# Substitutions in a minibinder against a Tyr recombinase domain-containing protein

The target is a Tyr recombinase domain-containing protein.

Target sequence: MNLEQHDTRDDMKVWLSIGEVEELLDAADSQQKRIALSLGAHCGLRSHEVLDVAPEHVVDTDAGPMLRVWHGKGDKYRETPIPRDLFTTVRTLDEFRDAPSSDSLLNITSTRSLRRWVESTAEQLADDTGERGWRYLSFHDLRRTWATNLRSADVDAMLVCDWGGWNDLETFLDHYKGKHSPDAQKRERGKADWL

Starting minibinder sequence: MSYEEMLEILEEGADNPGKYSEEELLAIFRAGFNFWLRLVLNGFKKEAKIMAEKILRFAEKTGNEKMAKQFEQWLKKNQ

All structures and binding outcomes described here are computational estimates, and none has been measured.

## M67R

There is reason to expect that M67R makes binding much stronger than in the starting design. Met67, on binder helix 4, has no lasting contact with the target, whereas arginine lies against target Met158 and forms a salt bridge with Asp162. A long side chain with a polar tip seems to suit this site, where a hydrophobic residue adjoins an acidic one. The variant becomes the baseline, the design on which further substitutions are made and judged.

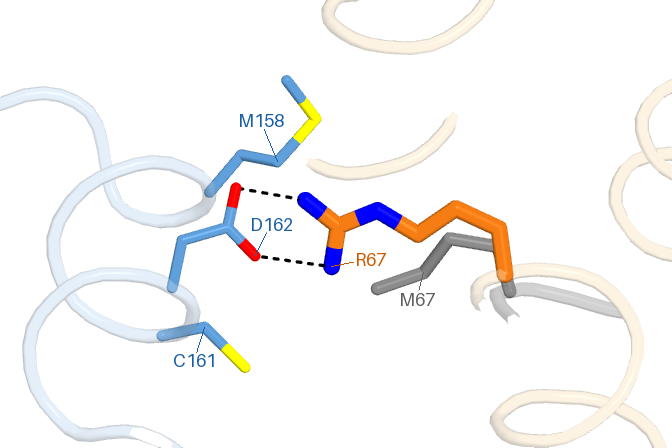
M67R beside target Met158, Cys161 and Asp162, with the old side chain in gray, the new one in orange and target residues in blue. Throughout, dashed lines are the polar contacts of just the one model drawn; only those that persist from model to model count as bonds in the text.

## R67N

What R67N does to predicted binding is weaken it. Asparagine keeps neither the contact with target Met158 nor the salt bridge to Asp162. Although polar, it is probably too short to reach across to them. The baseline retains Arg67.

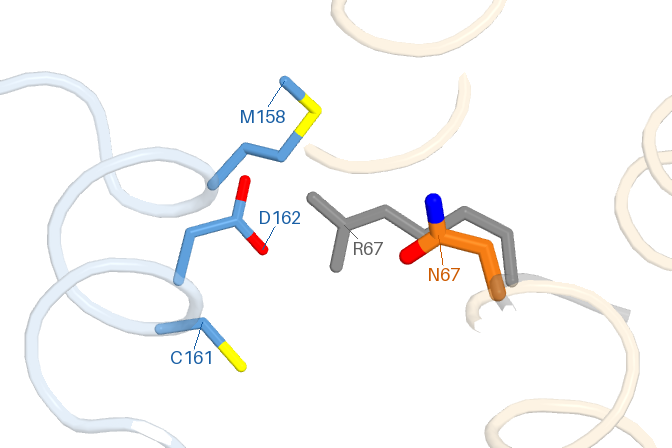
R67N with target Met158, Cys161 and Asp162.

## R67W

When R67W is modeled, the complex is destabilized. Tryptophan rests against target Met158 and Cys161, but the salt bridge to Asp162 disappears, and binder Gln70 loses its hydrogen bond to the backbone of target Trp166. A rigid, largely hydrophobic ring appears to be a poor replacement for a flexible polar chain here, and Arg67 stays.

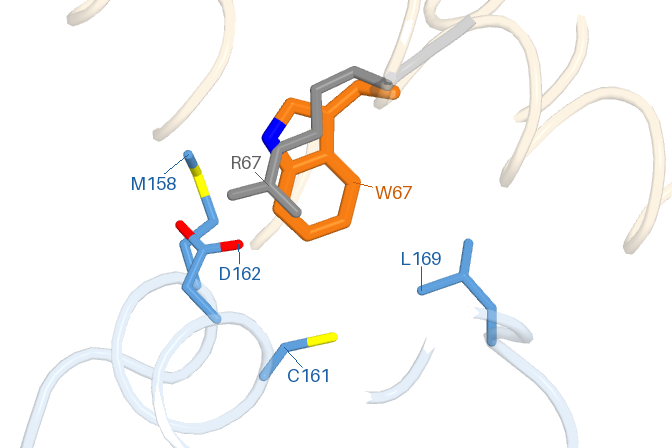
R67W with target Met158, Cys161, Asp162 and Leu169.

## L37I

The predicted grip of the L37I variant neither tightens nor loosens appreciably. Leu37, on binder helix 2, contacts target Tyr176, and isoleucine meets Ala157 and Phe172 as well. The two isomers may bury a similar hydrophobic surface, so touching more residues need not mean a better fit. The baseline is unchanged.

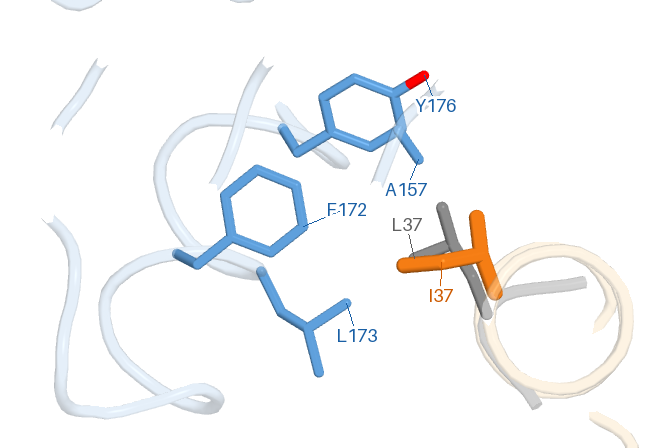
L37I among target Ala157, Phe172, Leu173 and Tyr176.

## R30E

R30E probably leaves the binder holding the target less tightly, according to the prediction. Arg30 on helix 2 lies along target Asp156 and Met158 and forms a salt bridge with the aspartate. Glutamate keeps both neighbors but brings its own negative charge close to Asp156. Exchanging attraction for repulsion is the likely cost, and Arg30 is retained.

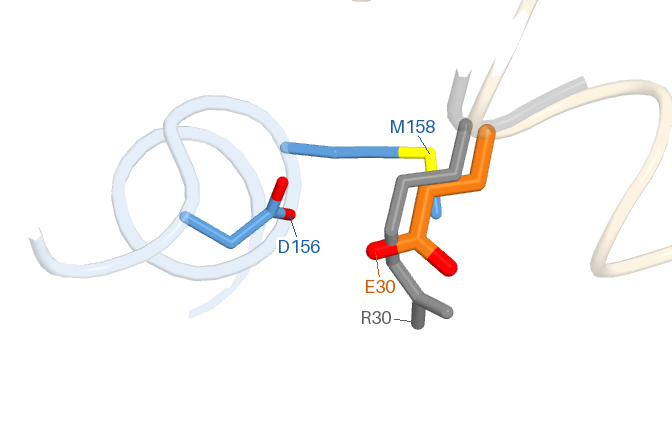
R30E beside target Asp156 and Met158.

## W36F

W36F can be expected to make binding weaker. The large indole of binder Trp36 covers target Leu169 and Leu173, whereas phenylalanine only grazes Leu169. The adjacent binder Leu37 also changes partners, leaving target Tyr176 for Phe172 and Leu173. The smaller ring presumably leaves the leucine patch less well covered, and the substitution is set aside.

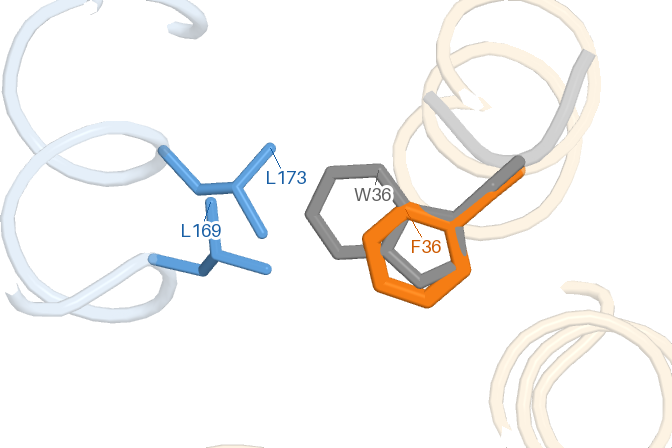
W36F opposite target Leu169 and Leu173.

## F29L

The computed effect of F29L is to strengthen binding. At this helix 2 position, both phenylalanine and leucine sit against target Met158, so the contacts do not explain the gain. A smaller aliphatic side chain may simply fit more comfortably beside the methionine. The baseline now carries F29L+M67R.

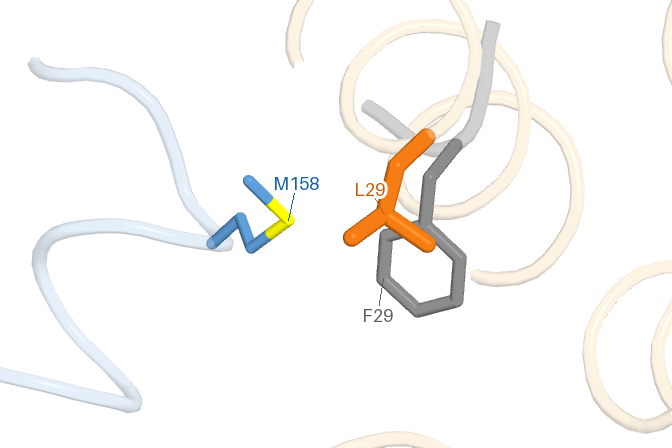
F29L next to target Met158.

## Q73N

When Q73N is modeled, the stability of the complex is essentially unaffected. Gln73 on helix 4 only brushes target Asn167 and Asp168, and the shorter asparagine makes no persistent contact. Such marginal interactions apparently contribute little. The baseline keeps Gln73.

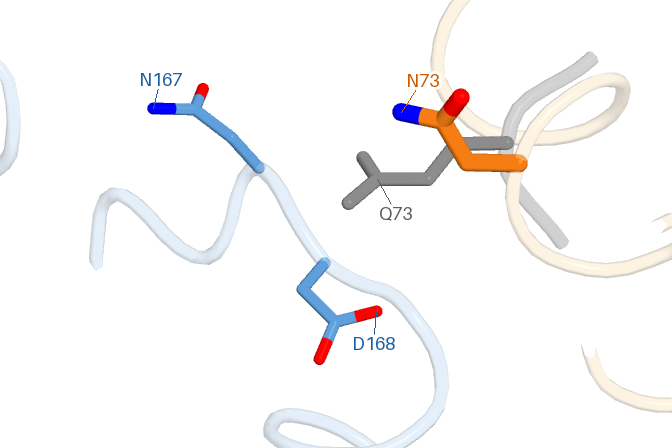
Q73N near target Asn167 and Asp168.

## R67Q

The modeled grip of the R67Q variant is about as tight as that of the baseline. Glutamine gives up the salt bridge and makes only light contact with target Met158 and Asp162. Set beside the results for methionine, asparagine and tryptophan, this suggests that reach combined with polarity matters more than charge itself, although those residues were assessed before Leu29 was introduced. Arg67 remains.

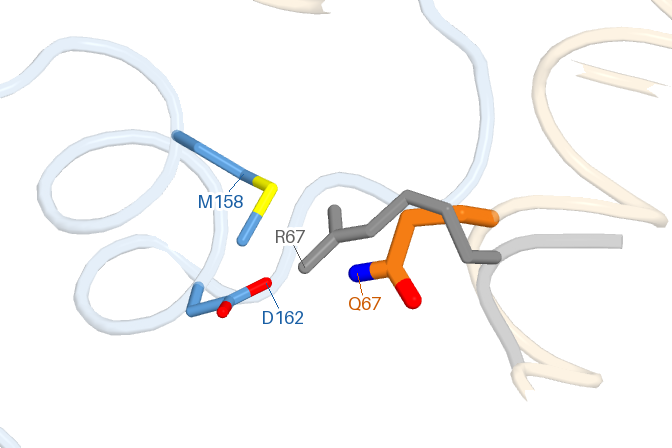
R67Q with target Met158 and Asp162.

## L29Q+N34M

In the prediction, L29Q+N34M leaves the binder attached far less tightly. Gln29 still meets target Met158, but places a polar amide where leucine offers hydrocarbon. Met34 touches target Ala157 and forfeits the hydrogen bond that Asn34 makes to Asp156. Either change could be damaging, and their shares cannot be separated. Neither is carried forward.

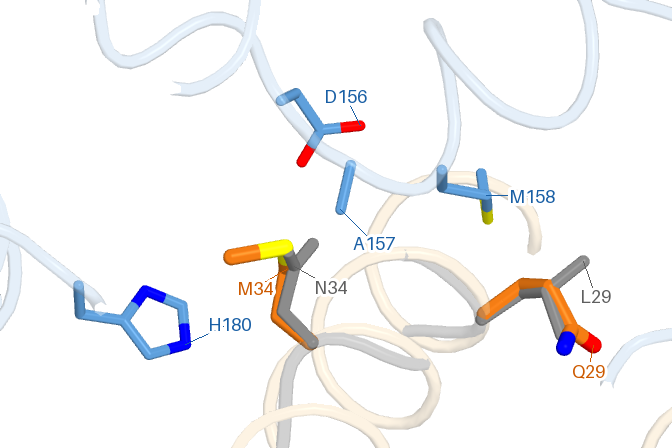
L29Q+N34M, with the old binder superimposed on the new pose, beside target Asp156, Ala157, Met158 and His180.

## L26V

There is reason to expect that L26V makes binding neither stronger nor weaker. Leucine and valine at this helix 2 position both skim target Met158, so shortening the side chain probably removes little from the interface. Leu26 stays in the baseline.

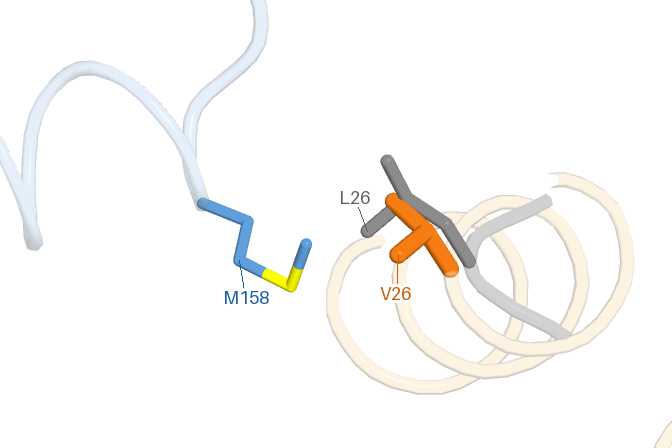
L26V near target Met158.

## N34I+L41Q

What N34I+L41Q does to computed binding is weaken it greatly. Ile34 cannot reproduce the hydrogen bond from Asn34 to target Asp156 and finds no stable partner. Gln41 trades the contact of leucine with target Lys177 for hydrogen bonds to Arg151 and the backbone of Tyr176. As with L29Q+N34M, a large loss accompanies removal of Asn34, which implicates that residue without isolating it. The pair is not adopted.

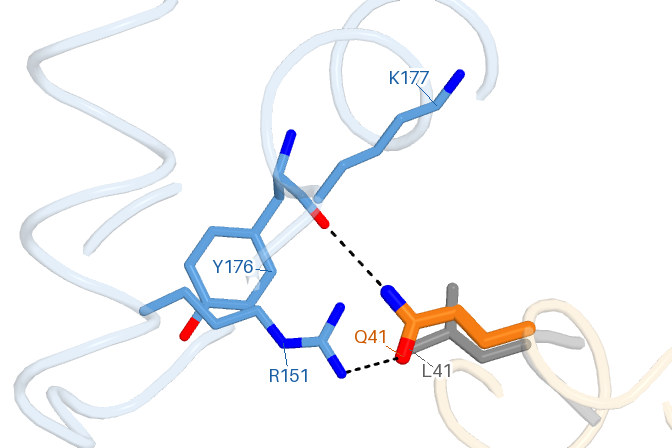
L41Q with target Arg151, Tyr176 and Lys177.

## R30Y+Q70V

When R30Y+Q70V is modeled, the complex is strongly destabilized. Tyr30 stays against target Asp156 and Met158 but lacks the salt bridge made by arginine. Val70 likewise stays against target Asn167 and Leu169 but lacks the hydrogen bond from glutamine to the Trp166 backbone. Packing alone seems unable to replace these polar links, though the loss cannot be assigned to either position. The baseline keeps Arg30 and Gln70.

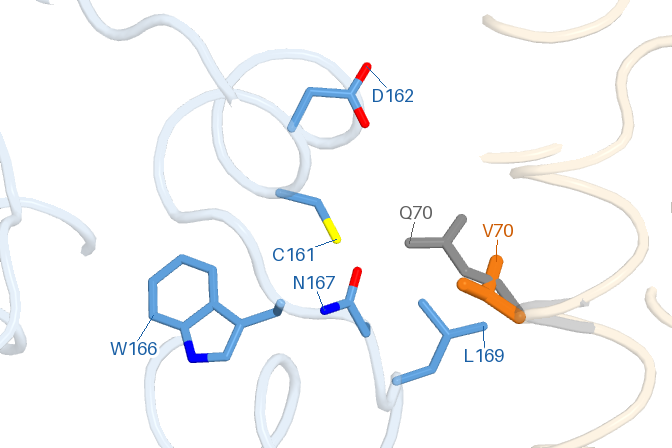
Q70V among target Cys161, Asp162, Trp166, Asn167 and Leu169.

## Q73R

The grip of the Q73R variant is predicted to stay much the same. Binder Gln73 lightly touches target Asn167 and Asp168, while arginine brushes only Asn167 and forms no salt bridge with the aspartate. Placing a positive charge in the vicinity of an acidic residue is apparently not enough, and Gln73 is retained.

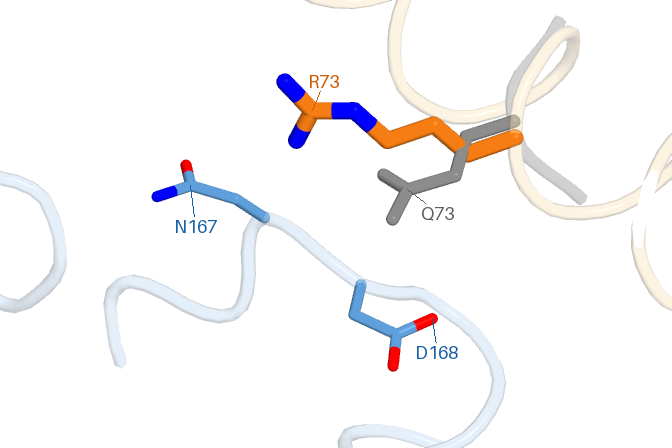
Q73R near target Asn167 and Asp168.

## L37V+L41F

Probably, L37V+L41F leaves the binder holding the target more tightly, as judged by the model. Val37 keeps the contact with target Tyr176 and adds Ala157 and Leu173. Phe41 extends beyond Lys177, the partner of Leu41, to target Arg151, Leu173 and Tyr176. Elsewhere, binder Asn34 gains a hydrogen bond to the backbone of target Ala157, while binder Val40 and Trp74 lose their packing against Leu173 and Glu170, respectively.

A small side chain and a broad ring one helical turn apart may together match this surface better than two leucines, but neither substitution is tested alone. Both join the baseline.

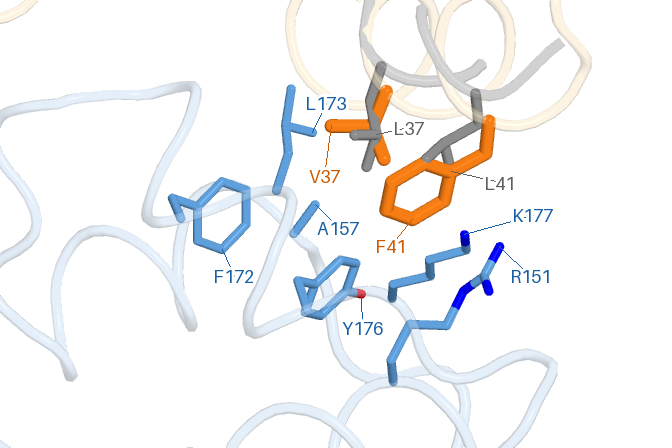
L37V+L41F with target Arg151, Ala157, Phe172, Leu173, Tyr176 and Lys177.

## D15E

D15E is expected to make no real difference to binding. Position 15 lies on binder helix 1, where neither aspartate nor glutamate engages the target consistently. Binder Gln70 loses its contact with target Asn167, with no evident penalty. The substitution is not kept.

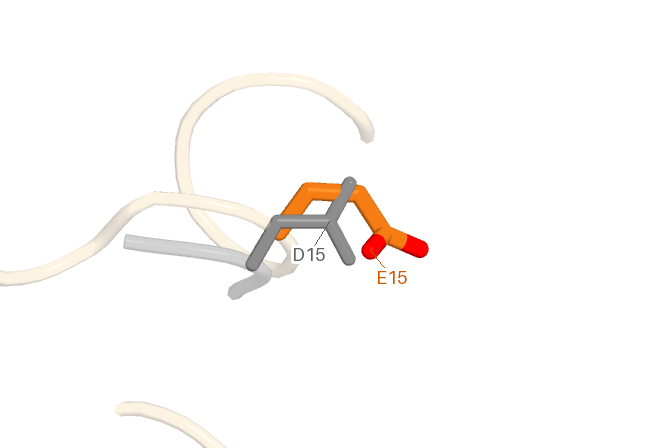
D15E, with no target residue close enough to be drawn.

## F71Y

What F71Y does to predicted binding is leave it roughly as it is. Either ring on helix 4 lies against target Leu169, and in the variant binder Val40 regains its contact with target Leu173. The added hydroxyl appears to be tolerated without bringing a benefit, so Phe71 remains.

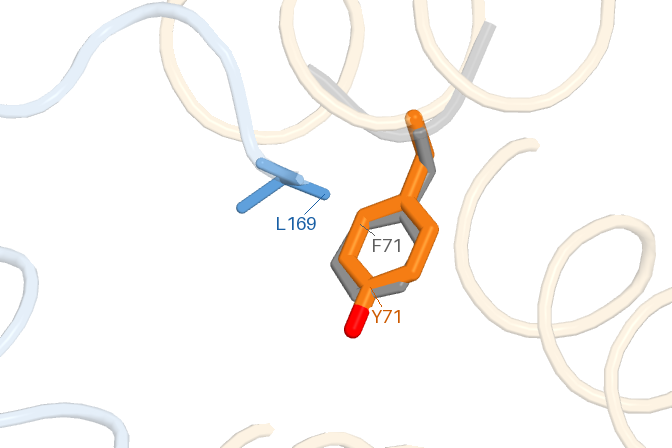
F71Y beside target Leu169.

## The design carrying F29L+L37V+L41F+M67R

The best design of the series combines F29L+L37V+L41F+M67R. It is predicted to bind far more strongly than the starting design, and its interface is modeled with confidence.

Final sequence: MSYEEMLEILEEGADNPGKYSEEELLAILRAGFNFWVRLVFNGFKKEAKIMAEKILRFAEKTGNEKRAKQFEQWLKKNQ

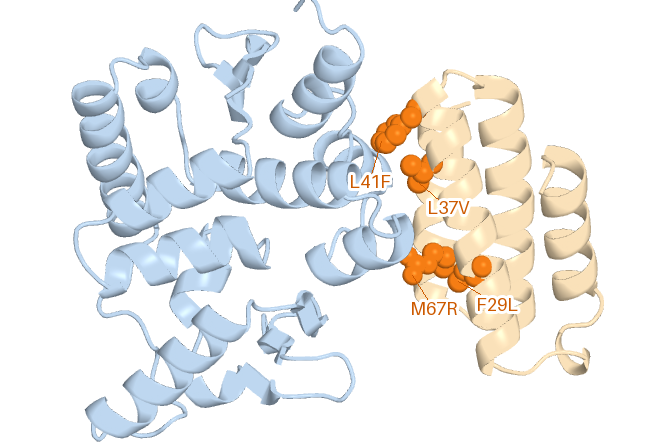
The whole final complex, with the target in pale blue, the binder in pale orange and the side chains that differ from the start as orange spheres.

## What the target wants from a binder

The predictions favor a hydrophobic center supplied by binder helices 2 and 4. Phe33 spans target Ala157, Met158, Cys161, Leu169 and Phe172, while binder Trp36, Phe71 and Trp74 gather around Leu169. Position 36 does better with tryptophan than with phenylalanine, and position 71 accepts phenylalanine or tyrosine. Larger is not always better: leucine is preferred to phenylalanine at position 29, and Val37 with Phe41 is favored as a pair against target Leu173 and Tyr176.

Around this center, the predictions favor polar side chains that reach the target's acidic residues and backbone. Binder Arg30 and Asn34 engage target Asp156, and binder Gln70 bonds to the backbone of Trp166, although the evidence for Asn34 and Gln70 comes only from paired substitutions. Position 67 is best served by a long polar residue, arginine or glutamine, directed toward target Met158 and Asp162. In the final model, binder Lys66 and Lys77 also form salt bridges with target Asp162 and Asp168, respectively, and binder Trp74 and Asn78 form hydrogen bonds to Glu170. Like Phe33, these residues are never varied, so their value is inferred from the structure alone.

The changes to avoid are a negative charge at binder position 30, a smaller ring at 36, a short or hydrophobic residue at 67, and combinations that remove the polar links of Arg30, Asn34 or Gln70. The substitutions examined at positions 15, 26 and 73, which lie at or beyond the edge of the interface, offer little predicted gain or loss.